Researcher: The target is a gamma-glutamylcyclotransferase family protein from Bacillota.

Target sequence: MKQIFVYGSLRKGMYNYERYLKGKSRFVGYGYVKGCLYALKDAAYPALLDGDQDVFGEIYEIDEQVASAIDELEGCHKDALGEYYKARKIIRTTQGALLELEVYCFSLDYEKNAERLKAVIPHGDFVKYVKEEKKEAI

Starting minibinder sequence: RPPLRLTLEEQFIIQDNKDLVEKRLDYVNKAKGGKITNIVAYDLVYEAILKVARKHAGKISAEEFAEEVVKRLEEELEEEENQ

Computed backbone of the complex, before any changes:
Amino acid sequence: MKQIFVYGSLRKGMYNYERYLKGKSRFVGYGYVKGCLYALKDAAYPALLDGDQDVFGEIYEIDEQVASAIDELEGCHKDALGEYYKARKIIRTTQGALLELEVYCFSLDYEKNAERLKAVIPHGDFVKYVKEEKKEAI
Amino acid sequence: RPPLRLTLEEQFIIQDNKDLVEKRLDYVNKAKGGKITNIVAYDLVYEAILKVARKHAGKISAEEFAEEVVKRLEEELEEEENQ
């Protein structure tokens, strides 16, 4: 069992939550990681880069089977650069605790990833961003 | 099955349709003894929703959409059993 911090397509309300976490994980709580949250061009999943922004997310406890499936989803490779990479980051929970958790970070040097960046999400909350985008599309 | 990388439009299509589709699947699944699992159902459900949306975008009612999605899922499950 381990804990991960998710900020994008794995969050409640996004398409990967039900595919990977629902019924197969334990929700622990909400928190923030320092970074810079980007929307990607025409994508329902974002990019976390280094920075000083508070990026809002969710903490889940998962087993090894779920962790392996999410590593595959994110394109994480043991011996090669992938679409995302895992890093241990300090998460500040909404209750004030500091936890060191795995986070999937965007591999800026992977293929055309740098060209995929659309814009910084200034409030740091991808689910809120998706809701804002849906209102504009209607 | 390869990992899904959805566009925002595809996320919106799933959000708008999944509840009605899940309700119809729950009804059909109970009638057939609960053959669809959570993991397989979600992967197949979302893929089927997107395939039907590409084929029928804006041309059918929400109820017709949900019925077509469930029909496609039943066909896919039958194909897997025959392999």
């Amino acid at each position: 069992m381990k804990q991960i911090f998710v900020y994008g397509s794995l969050r409640k309300g996004m398409y990967n939550y039900e595919r990977y976490l629902k019924g197969k994980s334990r929700f622990v709580g909400y928190g923030y990681v320092k970074g810079c949250l980007y929307a990607l061009k025409d994508a329902a999943y974002p990019a976390l880069l280094d920075g000083d922004q508070d990026v809002f997310g969710e903490i889940y406890e998962i087993d090894e089977q779920v962790a392996s499936a999410i590593d595959e989803l994110e394109g994480c490779h043991k011996d090669a650069l992938g679409e995302y990479y895992k890093a241990r980051k300090i998460i500040r929970t909404t209750q004030g605790a500091l936890l060191e958790l795995e986070v999937y970070c965007f591999s800026l040097d992977y293929e055309k990833n740098a060209e995929r960046l659309k814009a910084v999400i200034p409030h740091g909350d991808f689910v809120k961003y998706v809701k804002e985008e849906k209102k504009e599309a209607i | 099955r390869p990992p899904l990388r959805l566009t925002l439009e595809e996320q919106f299509i799933i959000q708008d349709n999944k509840d009605l589709v899940e309700k119809r699947l729950d009804y059909v699944n109970k009638a057939k003894g609960g053959k669809i699992t959570n993991i397989v159902a979600y992967d197949l459900v979302y893929e089927a929703i997107l395939k039907v949306a590409r084929k029928h975008a804006g041309k059918i009612s929400a109820e017709e959409f949900a019925e077509e999605v469930v029909k496609r899922l039943e066909e896919e499950l039958e194909e897997e059993e025959n392999q």

Modeller: Every structure and outcome here is a computed prediction, not a measurement.

Researcher: The first round changes the binder's R to P at position 5 and L to K at position 8. True or false: this costs predicted binding.

Modeller: True, a great deal, so the starting design remains our template, the best so far. Binder R5 forms a salt bridge with target E83, and binder L8 nestles among target A43, A44, V130 and E133. The variant has no reliable pose. Losing the bridge or putting charge in a largely nonpolar patch could each be responsible.

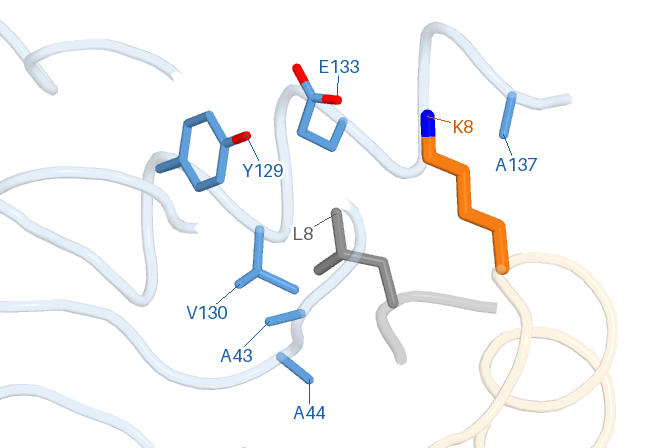
L to K at position 8, overlaid on the template's pose, with the old side chain gray, the new one orange and target residues including A43, A44 and V130 blue. Each close-up shows one of several predicted models, with close polar atoms joined by dashes; some don't hold up in repeat predictions, and the text doesn't count them.

Researcher: Is R to K at position 5, with Y to L at position 46, an upgrade or a downgrade?

Modeller: Neither; it is predicted to be a sideways move, and the template stays. In the binder's opening loop, K5 keeps the bridge to target E83 but loses a hydrogen bond to target L73. On helix 2, L46 holds target R19 while giving up Y15 and E18. Binder R1 also gains contacts, which may compensate.

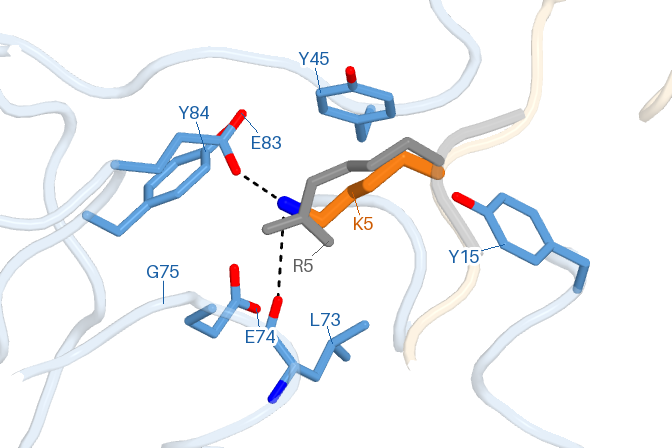
R to K at position 5, with target Y45, L73 and E83.

Researcher: Does I to L at position 14, with H to Y at position 56, bind worse than the template?

Modeller: No, it is predicted to be better, and becomes the template. Neither position, on helices 1 and 2, steadily touches the target before or after. Elsewhere, binder L4 gains packing against target Y15, and binder I39 against target R19 and Y20. Target E18 loses a salt bridge and a hydrogen bond, but also the nearby like charge of binder E22. The benefit seems indirect.

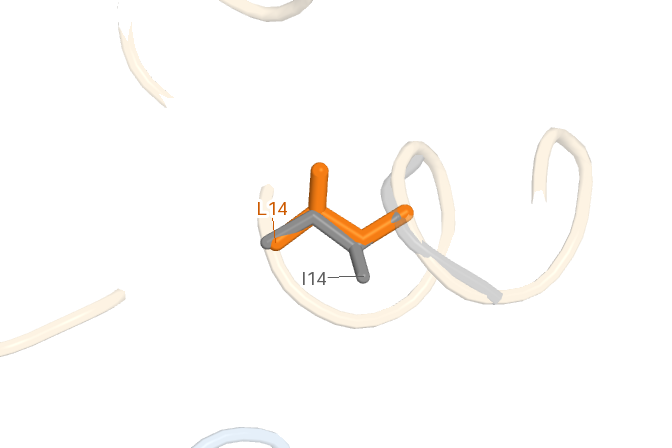
I to L at position 14, with no target residue close enough to draw.

Researcher: How do P to F at position 3 and L to Y at position 6 alter recognition of the target?

Modeller: Predicted recognition worsens sharply. Binder F3 adds target E72 to its contact with L73. Binder Y6 still lies against target Y15 but loses its backbone hydrogen bond to it, and binder L4 lets go of target Y15 and R19. The larger rings may displace the loop.

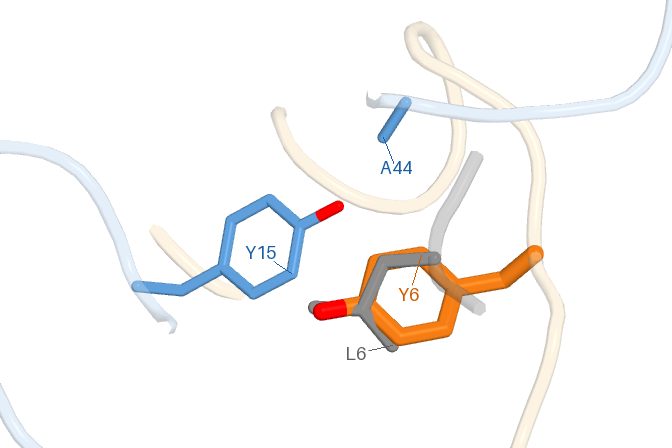
L to Y at position 6, with target Y15 and A44.

Researcher: True or false: L to F at position 4 and I to W at position 39 cost binding.

Modeller: True, the predicted loss is large. In the template, L4 in the loop and I39 on helix 2 both lean on target R19. The variant cannot be placed with confidence, so crowding by the two aromatic rings is only a guess.

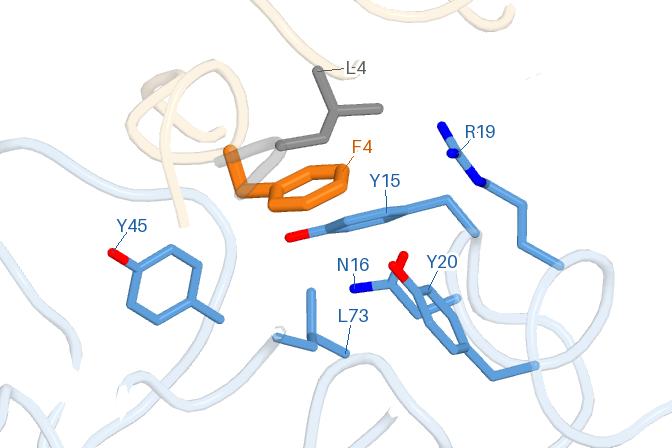
L to F at position 4, with target Y15, R19 and Y20.

Researcher: Upgrade or downgrade: R to V at position 5 and D to T at position 16?

Modeller: A steep predicted downgrade, with no dependable pose. Binder R5 pairs with target E83, and binder D16, on helix 1, with target K134. Neutral side chains can form neither salt bridge, which plausibly explains the drop.

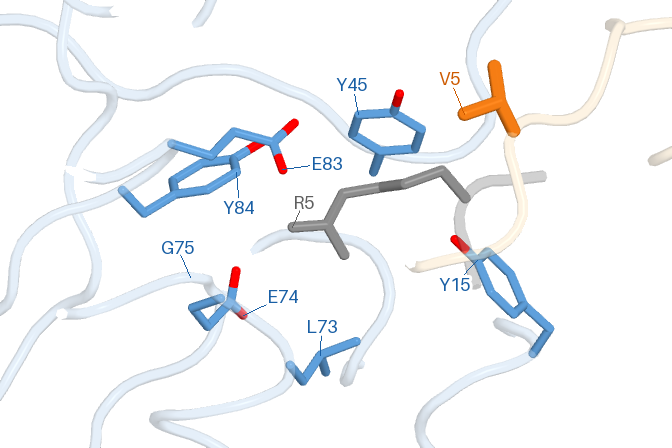
R to V at position 5, overlaid on the template's pose, with target Y45, L73 and E83.

Researcher: Is I to L at position 39, with Y to W at position 42, worse than the template?

Modeller: Yes, it is modelled as worse. On helix 2, L39 loses steady contact with target R19 and Y20. Binder W42 still covers target E18 and R19 but lacks tyrosine's hydrogen bond to E18. Binder K18 and Y46 regain polar contacts with that glutamate, apparently not enough to compensate.

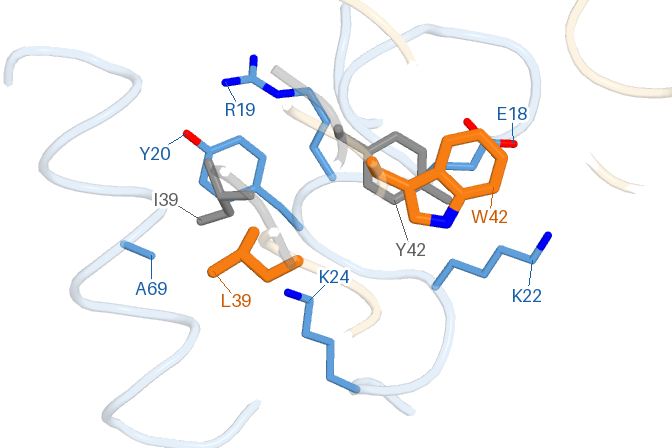
Y to W at position 42 and I to L at position 39, with target E18, R19 and Y20.

Researcher: What do L to K at position 8 and F to I at position 12 do to recognition?

Modeller: It is predicted to deteriorate badly, and no clear pose emerges. In the template, these helix 1 residues together cover target V130, E133 and K134. Adding a charge and removing a ring probably spoils that packing.

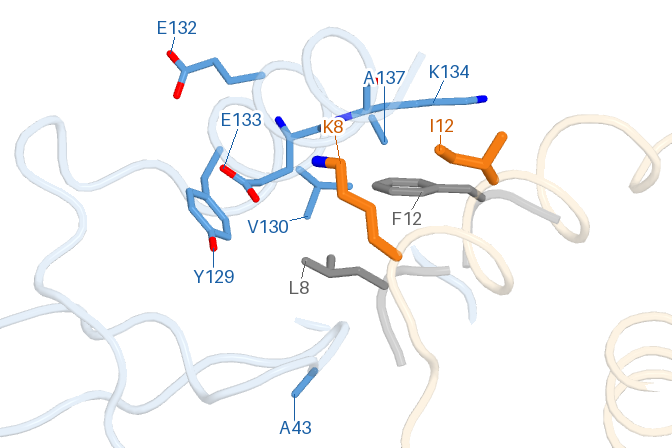
L to K at position 8 and F to I at position 12, overlaid on the template's pose, with target V130, E133 and K134.

Researcher: True or false: L to F at position 6 and Y to Q at position 42 cost binding.

Modeller: True, predicted binding falls steeply. Binder F6 keeps leucine's contacts, yet binder P3 leaves target L73 and binder L4 leaves target Y15, suggesting a shifted loop despite some new contacts. Binder Q42 also loses the hydrogen bond to target E18.

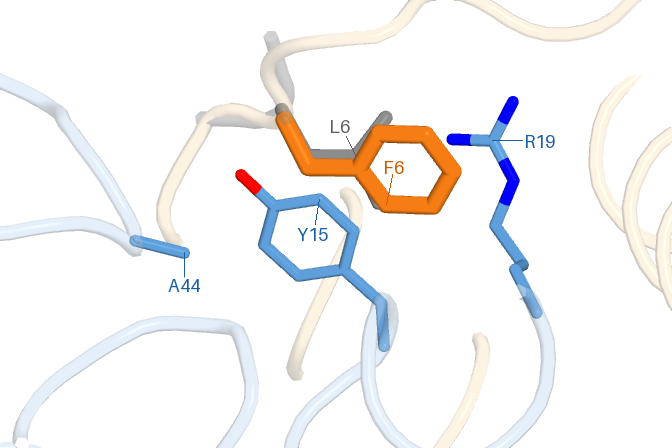
L to F at position 6, with target Y15, R19 and A44.

Researcher: Is R to Y at position 5, with T to W at position 7, an upgrade or a downgrade?

Modeller: A large predicted downgrade, without a trustworthy pose. Tyrosine cannot replace the salt bridge to target E83, and tryptophan may be too bulky where the binder's small T7 rests on target D42.

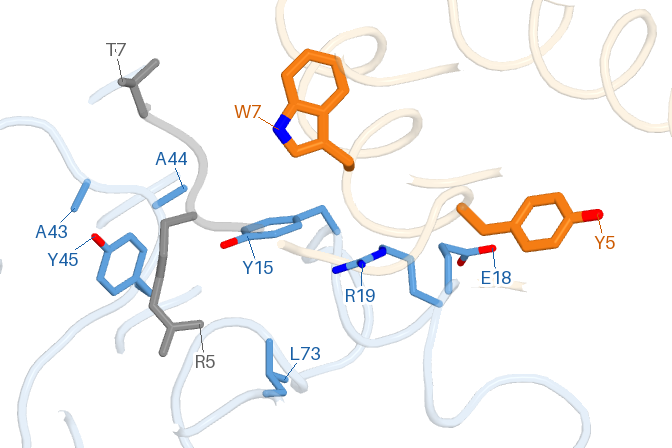
R to Y at position 5 and T to W at position 7, overlaid on the template's pose, with target A43, A44 and Y45.

Researcher: Take L to V at position 4, L to F at position 6 and Y to Q at position 42. Is that worse than the template?

Modeller: Yes, far worse by prediction. Binder F6 again keeps its contacts, but the shorter V4 loses target Y15, and binder Q42 loses target E18; both retain only target R19. Shrinking position 4 does not rescue the other two changes.

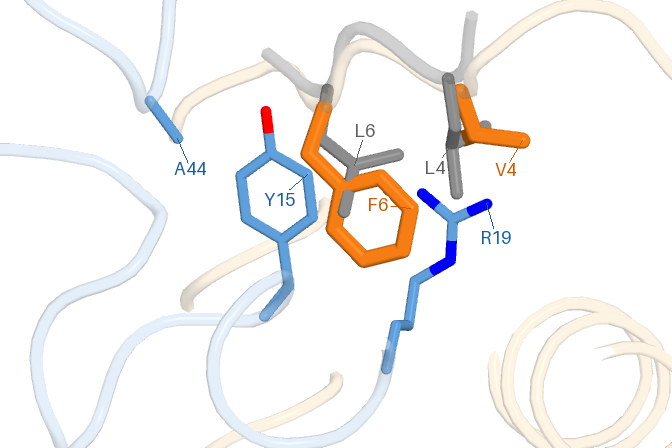
L to F at position 6 and L to V at position 4, with target Y15, R19 and A44.

Researcher: How do R to Q at position 5 and D to T at position 16 alter recognition?

Modeller: It is computed to be much poorer, and the pose is uncertain. Glutamine is polar and fairly long, yet this pair fails as the valine pair does. That points to the missing charges opposite target E83 and K134, without showing which matters more.

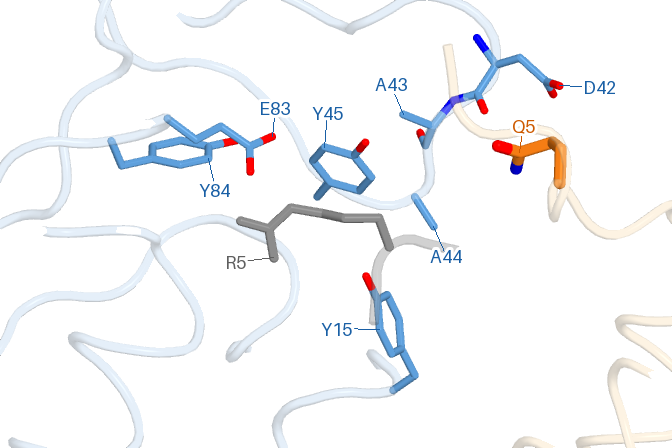
R to Q at position 5, overlaid on the template's pose, with target D42, Y45 and E83.

Researcher: True or false: E to D at position 10 and I to L at position 36 cost binding.

Modeller: False; predicted binding is about the same, and the template stays. These conservative changes, in helix 1 and a loop, make no lasting target contact before or after. Binder Y46 gains a hydrogen bond to the backbone of target Y15, without evident benefit.

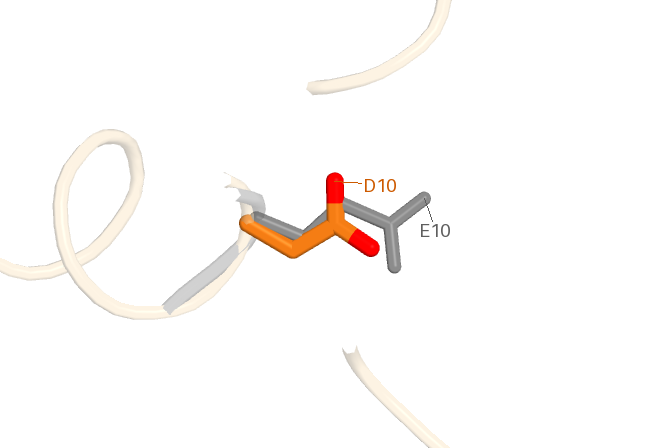
E to D at position 10, with no target residue close enough to draw.

Researcher: Upgrade or downgrade: T to Y at position 7 and Y to V at position 46?

Modeller: A severe predicted downgrade, with no convincing placement. A ring may fit poorly where binder T7 meets target D42. Valine may also be too short to reach target R19, which both tyrosine and leucine touch from position 46.

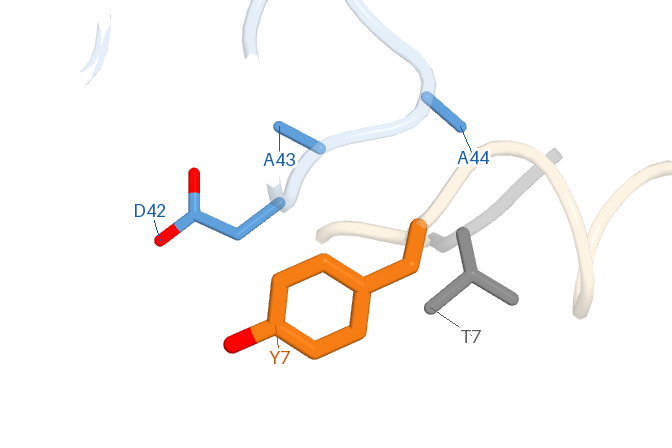
T to Y at position 7, with target D42, A43 and A44.

Researcher: Is F to I at position 12, with S to D at position 61, worse than the template?

Modeller: Yes, it is predicted to be far worse, and its pose is unresolved. Binder F12 lies against target E133 and K134, whereas binder S61 sits in a loop without steady target contact. Losing the ring is the likelier cause, though the aspartate could affect the fold.

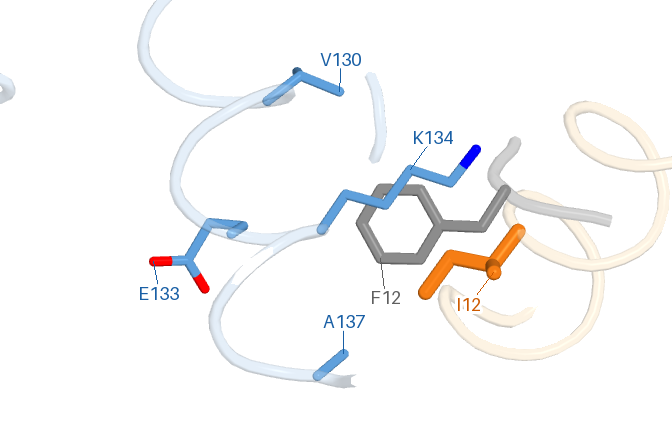
F to I at position 12, overlaid on the template's pose, with target V130, E133 and K134.

Researcher: How do N to Q at position 38 and I to L at position 60 alter recognition?

Modeller: Predicted recognition improves, and both changes enter the template. On helix 2, N38 only grazes the target, while Q38 hydrogen bonds to the backbone of target E18 and K22 and rests against K24. The extra methylene probably supplies the reach. Binder Y46 also gains a hydrogen bond to target Y15. Loop position 60 stays off the interface, though it may contribute.

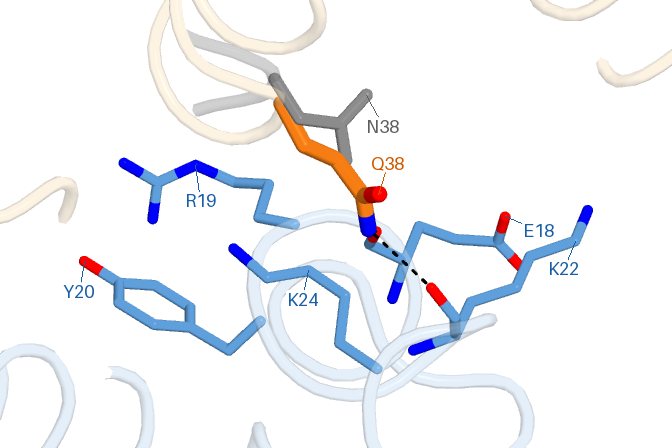
N to Q at position 38, with target E18, K22 and K24.

Researcher: True or false: L to M at position 6, I to M at position 39 and D to N at position 43 cost binding.

Modeller: True, the modelled loss is large. Binder M6 loses its backbone hydrogen bond to target Y15. Target R19 loses its packing with binder position 39, and its salt bridge with binder D43 becomes a hydrogen bond with N43. Several mild-looking changes may add up here.

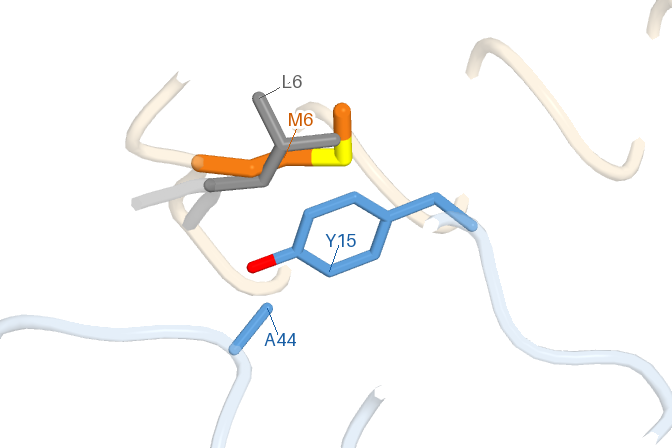
L to M at position 6, with target Y15 and A44.

Researcher: Upgrade or downgrade: R to L at position 24, V to E at position 40 and E to L at position 76?

Modeller: A predicted upgrade, and it becomes the template. These positions, one on each helix, have no steady target contact before or after, and binder Y46 loses its hydrogen bond to target Y15. The contacts do not explain the gain.

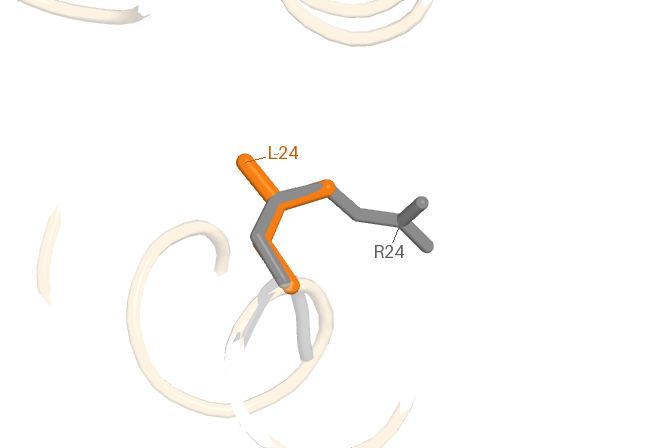
R to L at position 24, with no target residue close enough to draw.

Researcher: Which design is best overall?

Modeller: That latest template, which carries L14, L24, Q38, E40, Y56, L60 and L76. It is predicted to bind far better than the start, with a confidently modelled interface.

Final sequence: RPPLRLTLEEQFILQDNKDLVEKLLDYVNKAKGGKITQIEAYDLVYEAILKVARKYAGKLSAEEFAEEVVKRLEELLEEEENQ

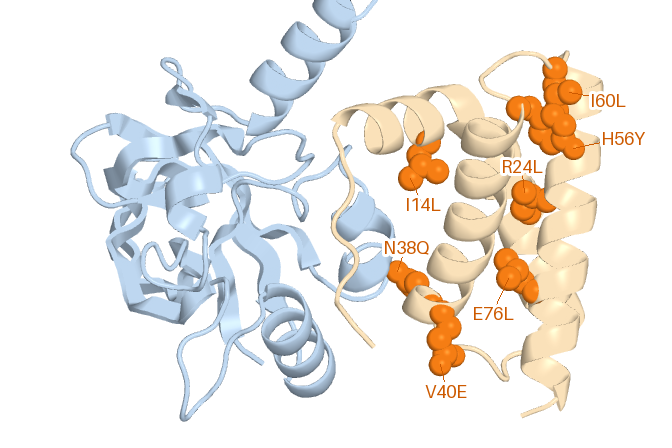
The final complex, with the target pale blue, the binder pale orange and side chains that differ from the start as orange spheres.

Researcher: What does this target want from a binder?

Modeller: The predictions favor three contact regions, though changes always come in groups, so individual preferences are inferred. In the binder's opening loop, they favor leucines at 4 and 6 against target Y15, with backbone hydrogen bonds to target Y15 and A44. They also favor a positive charge at 5 facing target E83 and a small threonine at 7 beside target D42.

On helix 1, they favor nonpolar L8 and aromatic F12 against the target's V130 to K134 stretch, and acidic D16 opposite target K134. Binder Q11, never varied, hydrogen bonds to the backbone of target G13 and Y15.

On helix 2, they favor Q38 reaching the target's backbone, and branched I39, aromatic Y42 and acidic D43 around target R19, with tyrosine or perhaps leucine at 46.

The predictions argue against bulky rings in the opening loop, a charge at 8, losing the ring at 12 and neutralising the salt bridges. Every gain leaves the established contact residues in place and changes positions at the edge of the interface or away from it.